On the target, a cupin domain protein from Actinomycetes, the binder covers a patch where strands carrying tyrosines, arginines and glutamates meet a histidine-bearing loop and a greasy stretch near the end of the chain. Cupins are small barrels built from beta strands. The binder is a nanobody, a single antibody domain that reaches its target mainly through three loops, CDR1, CDR2 and CDR3. Nothing here has been measured at the bench: the structures are computed, and every effect on binding is a prediction.

Target sequence: MFVQRASEDGWVDKGARSERLLDEIYGSGYVRNLVVRLERTAQAGEEIGAHAPGTLHHVYVIEGILRTGPLNDPVELRTGDFARFPGDVPHRHESISPRVVAHLVTTLPQIRQFDPIR

Starting nanobody, the first parent sequence: QVQLVESGGGLVQAGGSLRLSCAASGSIYEVPLMGWYRQAPGKQRELVAAILSSGSENYADSVKGRFTISRDNAKNTVYLQMNSLKPGDTAVYYCNLLSVYGDHFEMYWGQGTQVTVSS

Predicted complex (target, then binder):
Amino acid sequence: MFVQRASEDGWVDKGARSERLLDEIYGSGYVRNLVVRLERTAQAGEEIGAHAPGTLHHVYVIEGILRTGPLNDPVELRTGDFARFPGDVPHRHESISPRVVAHLVTTLPQIRQFDPIR
Amino acid sequence: QVQLVESGGGLVQAGGSLRLSCAASGSIYEVPLMGWYRQAPGKQRELVAAILSSGSENYADSVKGRFTISRDNAKNTVYLQMNSLKPGDTAVYYCNLLSVYGDHFEMYWGQGTQVTVSS
């Protein structure tokens, strides 16, 4: 069993975005498990480029209103909503409410390739 | 860009040992995952061992108890101590790392180093 207590204060500030790393594991693939806090800014959220093939983002909104997803297919999520979308296409996260708190899980599959990659 | 350079490969007799190293250089951010894969001729590339920046380790069943992975987080360097080597361990060994910056995830691979285990 692995437990992290809220009192351990593992938050990392990155401007309008703060992250708390809950867990990282490597089994059949890589999993990165975060809680994120996003503050609304006057500017649109930063565009995030495509990641490695097979990357998935899973988003559950704990508090607030979040616009997220592929640049050409965004979705607005409210408290309690969940979305899963491919991270291997350009995408964005934007806080529509003054503040968003969300659970973000990113997964990458384990690479099993016959041919080399460069 | 990130460059990975493997070293420590070579020819060794069965029962022998080798230590592989892989150092990362370039524009490096957070590196939560480093690992070693291998590919024998005519076979698919397979995971040998992986290590998280937390120190958590994962091994293929075929190498458990014989191989030990370790990393130096400050130097972004990963090592593979290979003991009790068998002819079936003959392969090109590749290191890799995952670089993370915000929601930006990038996987980098080394060029590979040959390990040959003679009977």
């Amino acid at each position: 069993m692995f437990v992290q207590r809220a009192s351990e204060d593992g938050w990392v500030d990155k401007g309008a975005r703060s992250e708390r790393l809950l867990d990282e594991i490597y089994g059949s693939g890589y999993v990165r498990n975060l809680v994120v806090r996003l503050e609304r800014t006057a500017q649109a959220g930063e565009e995030i480029g495509a990641h490695a093939p097979g990357t998935l983002h899973h988003v559950y909104v704990i508090e607030g209103i979040l616009r997220t997803g592929p640049l050409n297919d965004p979705v607005e999520l409210r408290t309690g909503d969940f979305a899963r979308f491919p991270g291997d296409v350009p995408h964005r996260h934007e806080s529509i409410s003054p503040r968003v708190v969300a659970h973000l899980v990113t997964t990458l599959p384990q690479i099993r390739q016959f041919d080399p990659i460069r | 860009q990130v460059q990975l350079v493997e070293s420590g490969g070579g020819l060794v007799q069965a029962g022998g040992s080798l230590r592989l190293s892989c150092a990362a250089s370039g524009s490096i951010y957070e590196v939560p995952l480093m690992g070693w894969y291998r590919q024998a001729p005519g076979k698919q590339r397979e995971l040998v061992a992986a290590i998280l920046s937390s120190g958590s380790e994962n091994y293929a069943d075929s190498v458990k108890g014989r191989f030990t992975i370790s990393r130096d987080n400050a130097k972004n360097t990963v090592y593979l101590q290979m003991n009790s080597l068998k002819p079936g361990d003959t392969a090109v060994y590749y290191c890799n790392l995952l670089s993370v910056y915000g929601d930006h995830f990038e996987m980098y691979w080394g060029q590979g180093t040959q390990v040959t285990v003679s009977s």

Residues are numbered sequentially along each chain as shown, not by an antibody scheme.

In the starting model, the binder's L33 (CDR1), A50 and L52 (CDR2) sit over the target's Y26 and Y30. CDR3 reaches further: L98 meets Y30 and L108, F105 lies among Y30, R32, H51, H57, T106 and L108, and D103 hydrogen-bonds to H93. M107 and the framework residue W109 rest against I111. At the rim, the binder's E30 forms a salt bridge with R32. Each mutant below is compared with the parent sequence, which is the best design so far.

## Position 52: L to V

Problem: In CDR2, L52 of the parent sequence nestles against the target's E24, I25 and Y30. The replacement is L to V at position 52, which keeps the side chain greasy but shortens it. Does the smaller residue still do the job?

Solution: The mutant is predicted to bind more weakly, and the parent sequence stays. V52 still touches E24 and I25 but no longer reaches Y30, and the binder's V100 also loses R32. The likely reason is size: valine is too short to fill the space leucine fills.

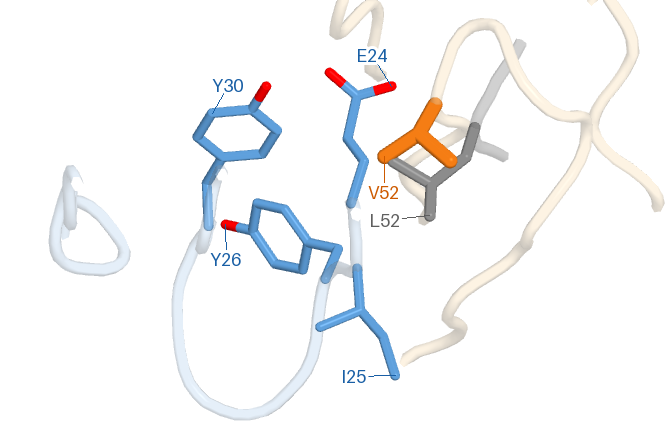
L to V at position 52, with the old side chain in gray, the new one in orange and the target's E24, I25, Y26 and Y30 in blue. Dashes in these pictures mark polar contacts in a single prediction; the text goes by what most predictions agree on, which may be fewer bonds.

## Position 104: H to P

Problem: H104, in CDR3, rests on the target's I48. The replacement is H to P at position 104, giving a rigid residue whose ring closes back onto the backbone. Can the loop accept it?

Solution: Predicted affinity falls by a large margin, so the parent sequence is unchanged. The mutant has no reliably modelled placement on the target, which leaves no new contacts to read. Proline restricts the backbone, and that probably disturbs the loop's shape.

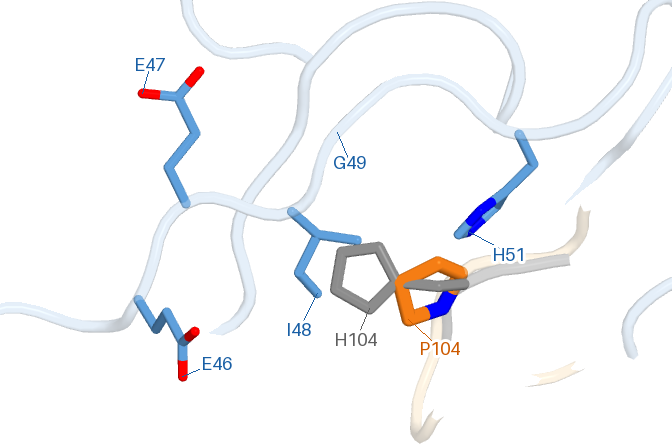
H to P at position 104, near the target's E46, E47, I48, G49 and H51.

## Position 98: L to F

Problem: At the start of CDR3, L98 touches the target's Y30 and L108, both good partners for a greasy side chain. With L to F at position 98, an aromatic ring takes leucine's place. Does more surface mean better binding?

Solution: This mutant comes out behind in the prediction, and the parent sequence is kept. F98 still meets Y30 and L108. Around it, M107 gains L108 while F105 loses it. The bulkier ring may crowd its neighbors, though the contacts alone don't settle the matter.

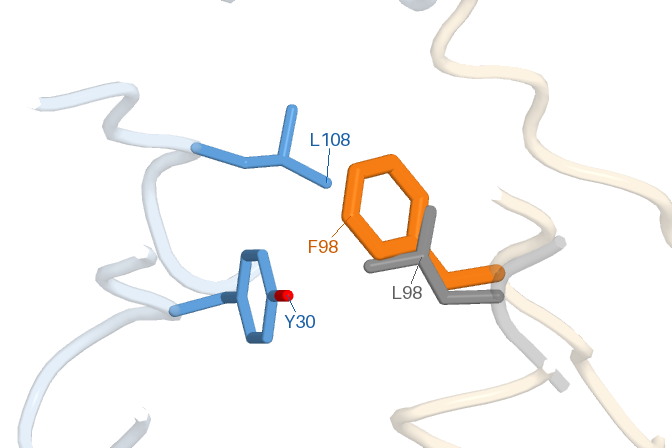
L to F at position 98, with the target's Y30 and L108.

## Position 33: L to M

Problem: L33 in CDR1 lies against two target tyrosines, Y26 and Y30. The replacement is L to M at position 33, which trades a branched greasy side chain for a longer, more flexible one. Are the two interchangeable here?

Solution: The prediction shows a large loss, and the parent sequence stands. M33 keeps Y26 but drops Y30. Elsewhere, the binder's L52 also loses Y30, and Q44 loses F114. Methionine's unbranched shape probably fits this spot less well.

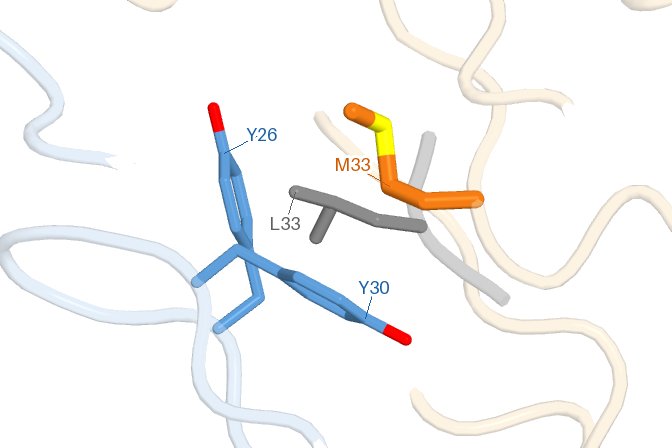
L to M at position 33, with the target's Y26 and Y30.

## Position 33: L to I

Problem: The same L33, still touching Y26 and Y30, now undergoes L to I at position 33. Isoleucine has the same atoms as leucine, with the branch moved closer to the backbone. Is matching size and greasiness enough?

Solution: It is not: the mutant is predicted to bind far more weakly, and the parent sequence remains. The model gives no trustworthy placement, so contacts can't be compared. With size and polarity nearly constant, the shape of the side chain is the likely culprit.

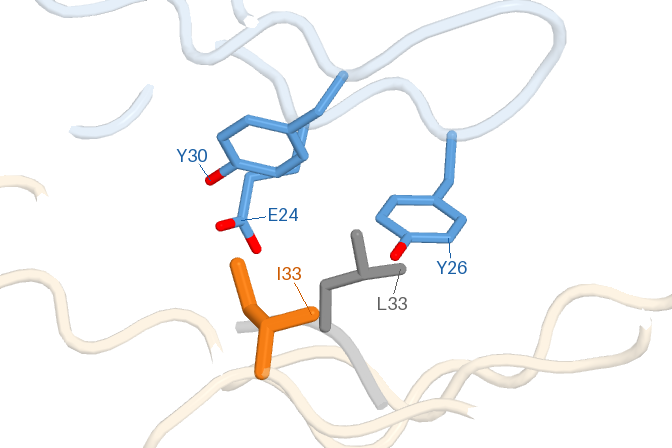
L to I at position 33, with the target's E24, Y26 and Y30.

## Position 33: L to A

Problem: The next mutant cuts the side chain back, with L to A at position 33. L33 is the residue that covers Y26 and Y30, and alanine offers only a single methyl group. How much does that coverage matter?

Solution: A great deal, by this prediction: computed affinity falls sharply and the parent sequence is retained. Again the binder is not placed with confidence. Alanine is probably too small to cover the tyrosines.

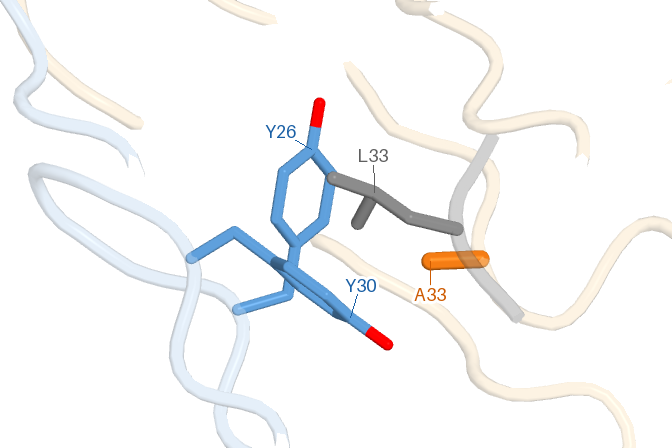
L to A at position 33, with the target's Y26 and Y30.

## Position 105: F to N

Problem: F105 is the most widely connected CDR3 residue, touching the target's Y30, R32, H51, H57, T106 and L108, while its backbone hydrogen-bonds to H51. The replacement is F to N at position 105, small and polar. Can hydrogen bonds stand in for the ring?

Solution: The mutant is predicted to bind more weakly, so F105 stays in the parent sequence. N105 keeps the backbone bond to H51, touches H51, and gains a side-chain hydrogen bond to the backbone of A52. The other ring contacts vanish, and Q44 loses F114. The new bond probably doesn't repay the lost aromatic surface.

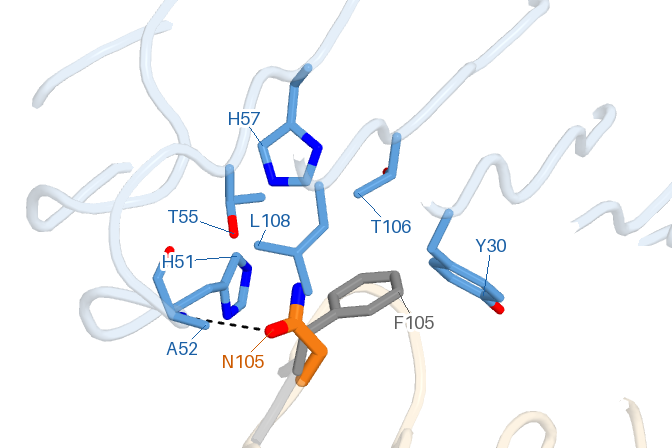
F to N at position 105, with the target's Y30, H51, A52, T55, H57, T106 and L108.

## Position 98: L to R

Problem: L98, set against the target's Y30 and L108, is tested again, this time with L to R at position 98. Arginine is long and positively charged. Does it find a partner?

Solution: Predicted affinity drops by a large margin, and the parent sequence is unchanged. No dependable placement emerges, so no arginine contact can be claimed. A charge is likely costly beside a greasy residue such as L108.

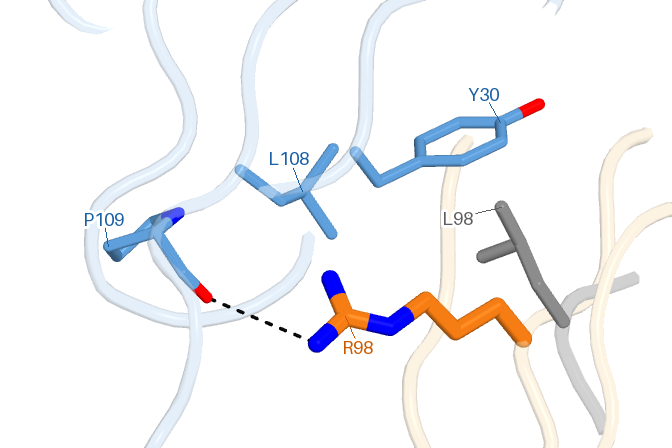
L to R at position 98, with the target's Y30, L108 and P109.

## Position 105: F to Y

Problem: F105 still spans Y30, R32, H51, H57, T106 and L108, with its backbone bonded to H51. The replacement is F to Y at position 105, which keeps the ring and adds a hydroxyl group. What does that small polar addition do?

Solution: The mutant is predicted to bind more tightly, and Y105 joins the parent sequence. The ring touches R32, H51, H57 and T106, and the backbone bond to H51 remains, but contact with Y30 and L108 is lost. No new hydrogen bond appears, so the contacts don't explain the gain.

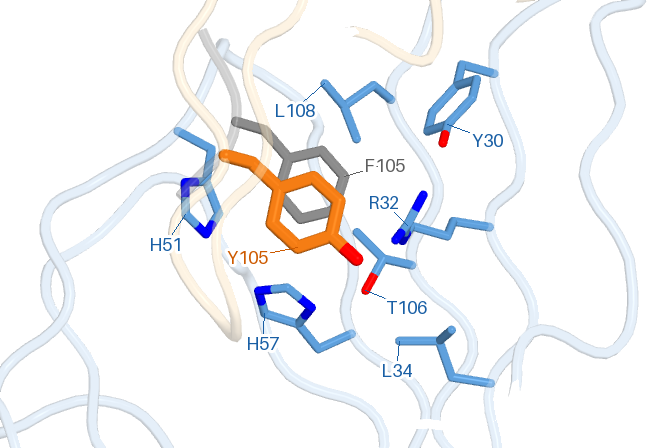
F to Y at position 105, with the target's Y30, R32, L34, H51, H57, T106 and L108.

## Position 50: A to D

Problem: A50 in CDR2 is a small residue lying against the target's Y26. The replacement is A to D at position 50, which brings in a negative charge and a little more bulk. Does this spot tolerate it?

Solution: A large predicted loss follows, and the parent sequence keeps A50. The mutant's placement on the target is uncertain, with no contacts worth reading. Burying a charge against the face of a tyrosine is probably unfavorable.

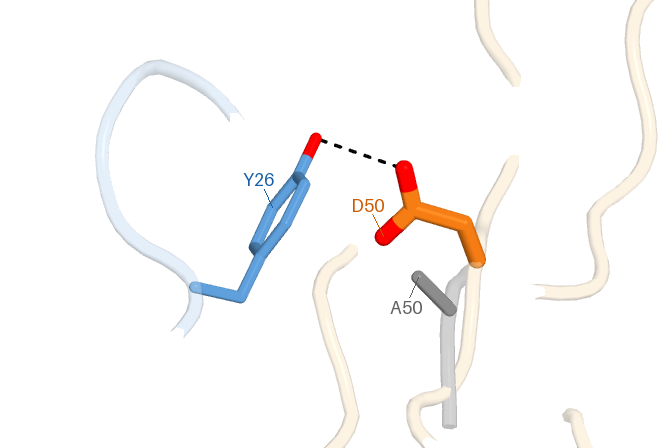
A to D at position 50, with the target's Y26.

## Position 100: V to R

Problem: V100 in CDR3 leans on the target's R32. The replacement is V to R at position 100, in a neighborhood that holds the target's K14, R17 and R32 but also E19. Does the new positive charge help or hurt?

Solution: Neither, noticeably: predicted binding is about the same, and the parent sequence keeps V100. R100 forms a salt bridge with E19 and still touches R32, but it sits close to the like charges of K14, R17 and R32. Attraction and repulsion may roughly cancel. Several neighboring contacts shift as well, so the balance is hard to assign.

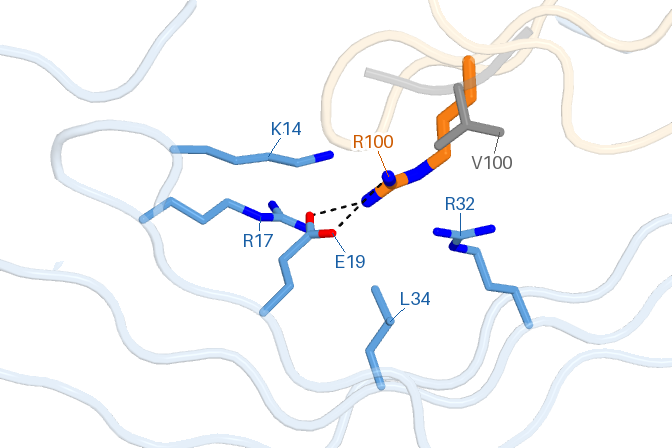
V to R at position 100, with the target's K14, R17, E19, R32 and L34.

## Position 102: G to L

Problem: G102, near the tip of CDR3, has no side chain and only grazes the target's K14, R17 and E19. The replacement is G to L at position 102. Can a greasy side chain be useful beside charged residues?

Solution: The mutant comes out ahead in the prediction, and L102 joins Y105 in the parent sequence. L102 lies against K14 and R17, and its backbone hydrogen-bonds to R17. Nearby, D103 swaps its packing on H93 for H57, and Y105 regains L108. Leucine probably helps by covering the carbon-rich parts of the two long side chains.

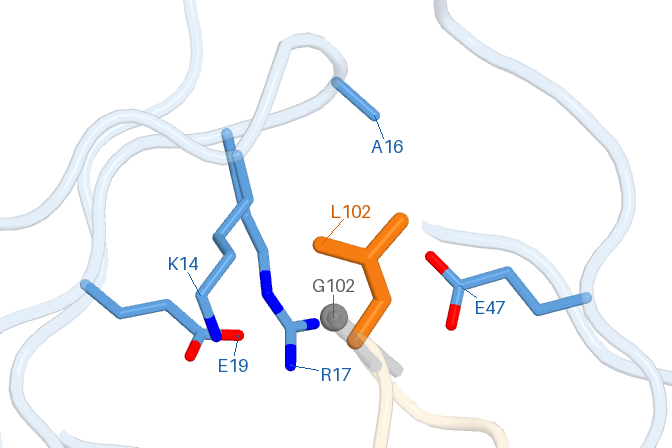
G to L at position 102, with the target's K14, A16, R17, E19 and E47.

## Position 105: Y to G

Problem: In the current parent sequence, Y105 touches the target's Y30, R32, H57, T106 and L108. The replacement is Y to G at position 105, which removes the whole side chain. Can the backbone hold the site alone?

Solution: The predicted loss is large, and Y105 stays. G105 does have backbone hydrogen bonds to H51 and A52, but every side-chain contact is gone, and D103 loses its hydrogen bond to H57. The missing ring surface is the likely reason.

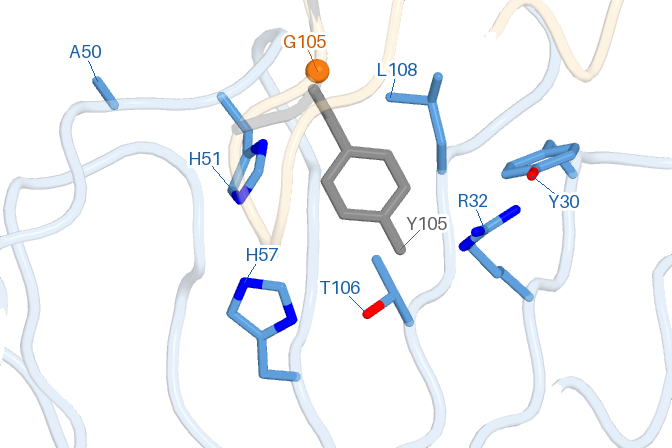
Y to G at position 105, with the target's Y30, R32, A50, H51, H57, T106 and L108.

## Position 107: M to Y

Problem: At the end of CDR3, M107 rests on the target's I111. The replacement is M to Y at position 107, putting a broad ring in place of a flexible chain. Does it find more to cover?

Solution: Predicted affinity rises, and Y107 enters the parent sequence alongside Y105 and L102. Y107 spans A52, L108 and I111, while the binder's L47 gives up Q110. The larger aromatic surface is the likely source of the gain.

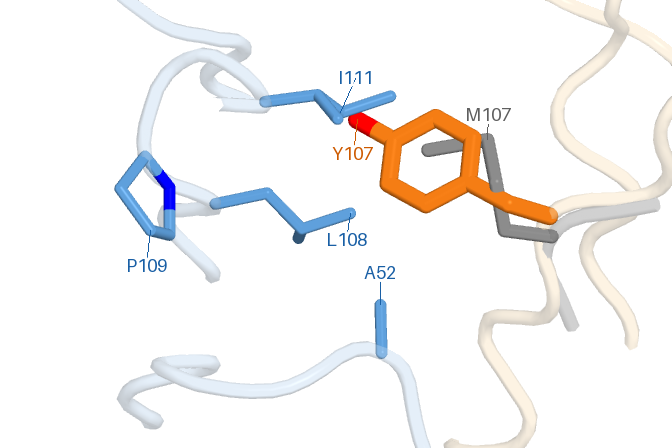
M to Y at position 107, with the target's A52, L108, P109 and I111.

## Position 52: L to H

Problem: L52 now sits against the target's I25, Y26 and Y30, with E24 close by. The replacement is L to H at position 52, a polar ring that could engage the glutamate. Is that a good trade?

Solution: The mutant is predicted to bind more weakly, so L52 remains. H52 does hydrogen-bond to E24 and touches E24 and Y26, and S56 gains a hydrogen bond to Y26. But I25 and Y30 are lost, and L47, A50 and N58 all let go of Y26. The polar gains probably don't offset the lost greasy contact.

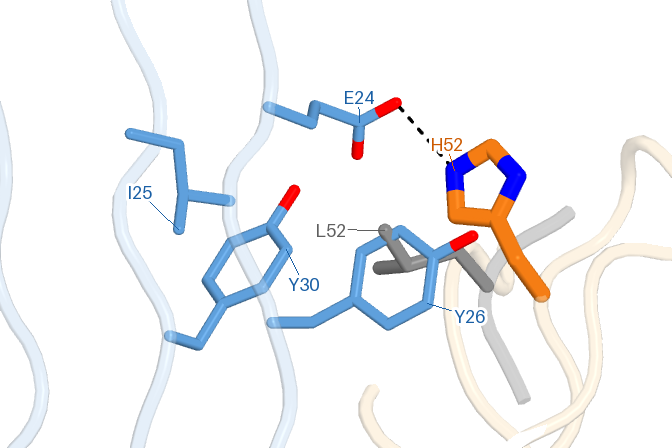
L to H at position 52, with the target's E24, I25, Y26 and Y30.

## Position 52: L to F

Problem: The same L52, touching I25, Y26 and Y30, now meets L to F at position 52. Phenylalanine stays greasy but is larger. Does it combine the best of both?

Solution: By a large margin, this mutant falls behind in the prediction, and the parent sequence is unchanged. F52 touches E24, I25, Y26 and Y30, more than leucine does, while N58 loses Y26. The contact pattern therefore doesn't account for the loss, though excess bulk is a possible cause.

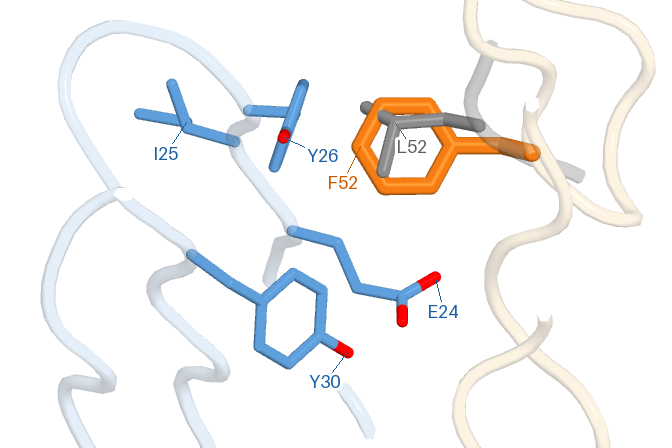
L to F at position 52, with the target's E24, I25, Y26 and Y30.

## Position 103: D to L

Problem: D103 in CDR3 is a polar hub. It forms a salt bridge with the target's R17 and hydrogen bonds to H57, H91 and H93, its backbone bonds to H51, and it also touches I48 and H57. The replacement is D to L at position 103. Can greasy contact replace this network?

Solution: It cannot, according to the prediction, which shows a large loss; D103 stays. L103 touches only the target's L104, and Y105 loses its backbone bonding with A52. Leucine has neither the charge nor the polar atoms to satisfy R17 and the histidines, which likely explains the fall.

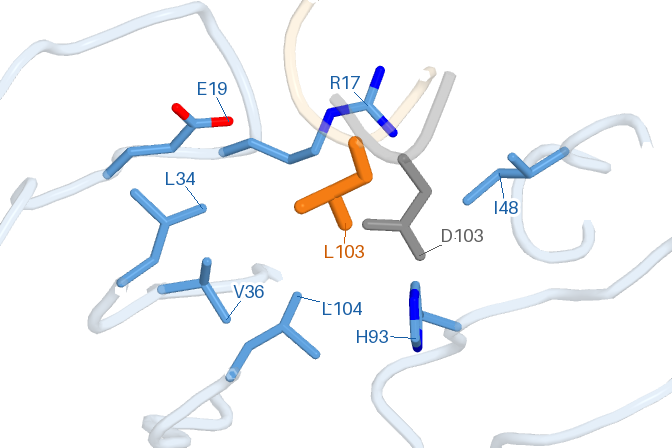
D to L at position 103, with the target's R17, E19, L34, V36, I48, H93 and L104.

## Position 104: H to Q

Problem: H104 still rests on the target's I48. The replacement is H to Q at position 104, which is polar but has no ring. Is the ring needed?

Solution: Apparently not: predicted affinity is about level, and the parent sequence keeps H104. Q104 makes only marginal contact with I48. The histidine's contact is probably worth little to begin with.

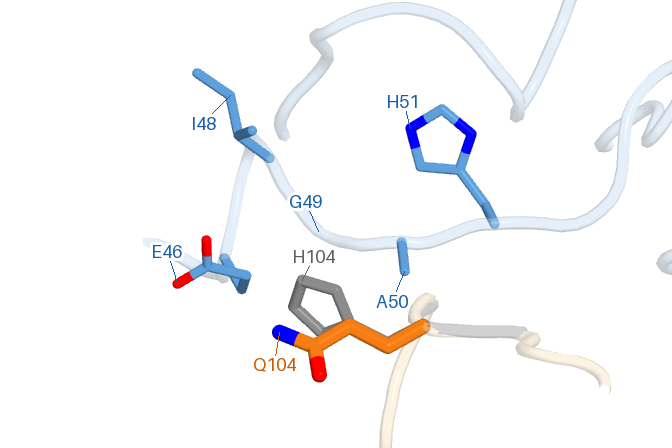
H to Q at position 104, with the target's E46, I48, G49, A50 and H51.

## Position 107: Y to Q

Problem: Y107 covers the target's A52, L108 and I111. The replacement is Y to Q at position 107, which is polar and not aromatic. Does the site miss the ring?

Solution: It does, with a predicted loss in affinity, and the parent sequence keeps Y107. Q107 merely skims A52, L108 and F114, and I111 is left uncovered. A polar chain is probably a poor match for these greasy neighbors.

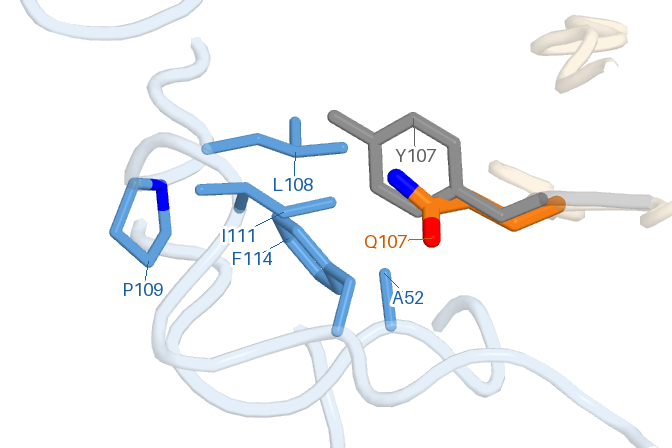
Y to Q at position 107, with the target's A52, L108, P109, I111 and F114.

## The design that remains

The best design overall carries three replacements: F to Y at position 105, G to L at position 102 and M to Y at position 107. It is predicted to bind far more tightly than the starting nanobody, and its interface is modelled with confidence.

Final nanobody: QVQLVESGGGLVQAGGSLRLSCAASGSIYEVPLMGWYRQAPGKQRELVAAILSSGSENYADSVKGRFTISRDNAKNTVYLQMNSLKPGDTAVYYCNLLSVYLDHYEYYWGQGTQVTVSS

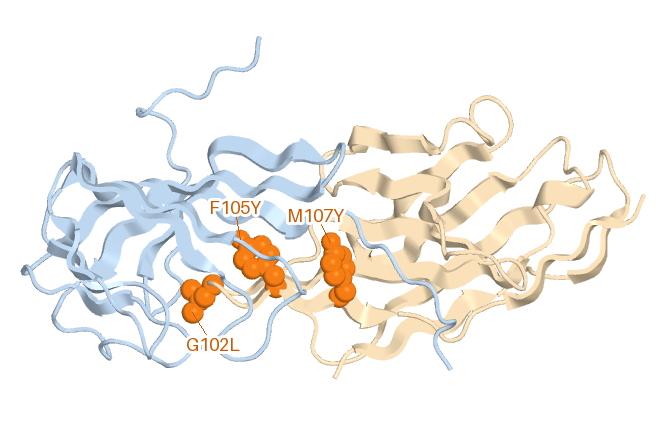
The whole final complex, with the target in pale blue, the binder in pale orange and the side chains that differ from the start as orange spheres.

## What this target wants from a binder

The predictions favor a greasy, closely fitted center over the target's Y26 and Y30. Leucine does best of everything tried at positions 33, 52 and 98. At 33, even methionine and isoleucine are predicted to cost a lot; at 52, both smaller and larger side chains fall behind, as does polar histidine. At 98, phenylalanine loses ground and arginine loses far more. Position 50 favors small alanine over charged aspartate.

Further along CDR3, the predictions favor an aromatic ring at 105, with tyrosine ahead of phenylalanine for reasons the contacts leave open, and both well ahead of glycine. Tyrosine also leads at 107, where it covers A52, L108 and I111. Position 103 favors an acid that can meet R17 and the histidines, though leucine is the only alternative tried. At 102, leucine over K14 and R17 is preferred to glycine.

Some positions look more forgiving. Glutamine does about as well as histidine at 104, but proline there is predicted to be very costly. Arginine matches valine at 100, where E19 attracts it and the surrounding positive charges repel it. In short, the predictions advise against charge in the greasy center, against trimming the aromatic residues of CDR3, and against assuming that more contact always means tighter binding.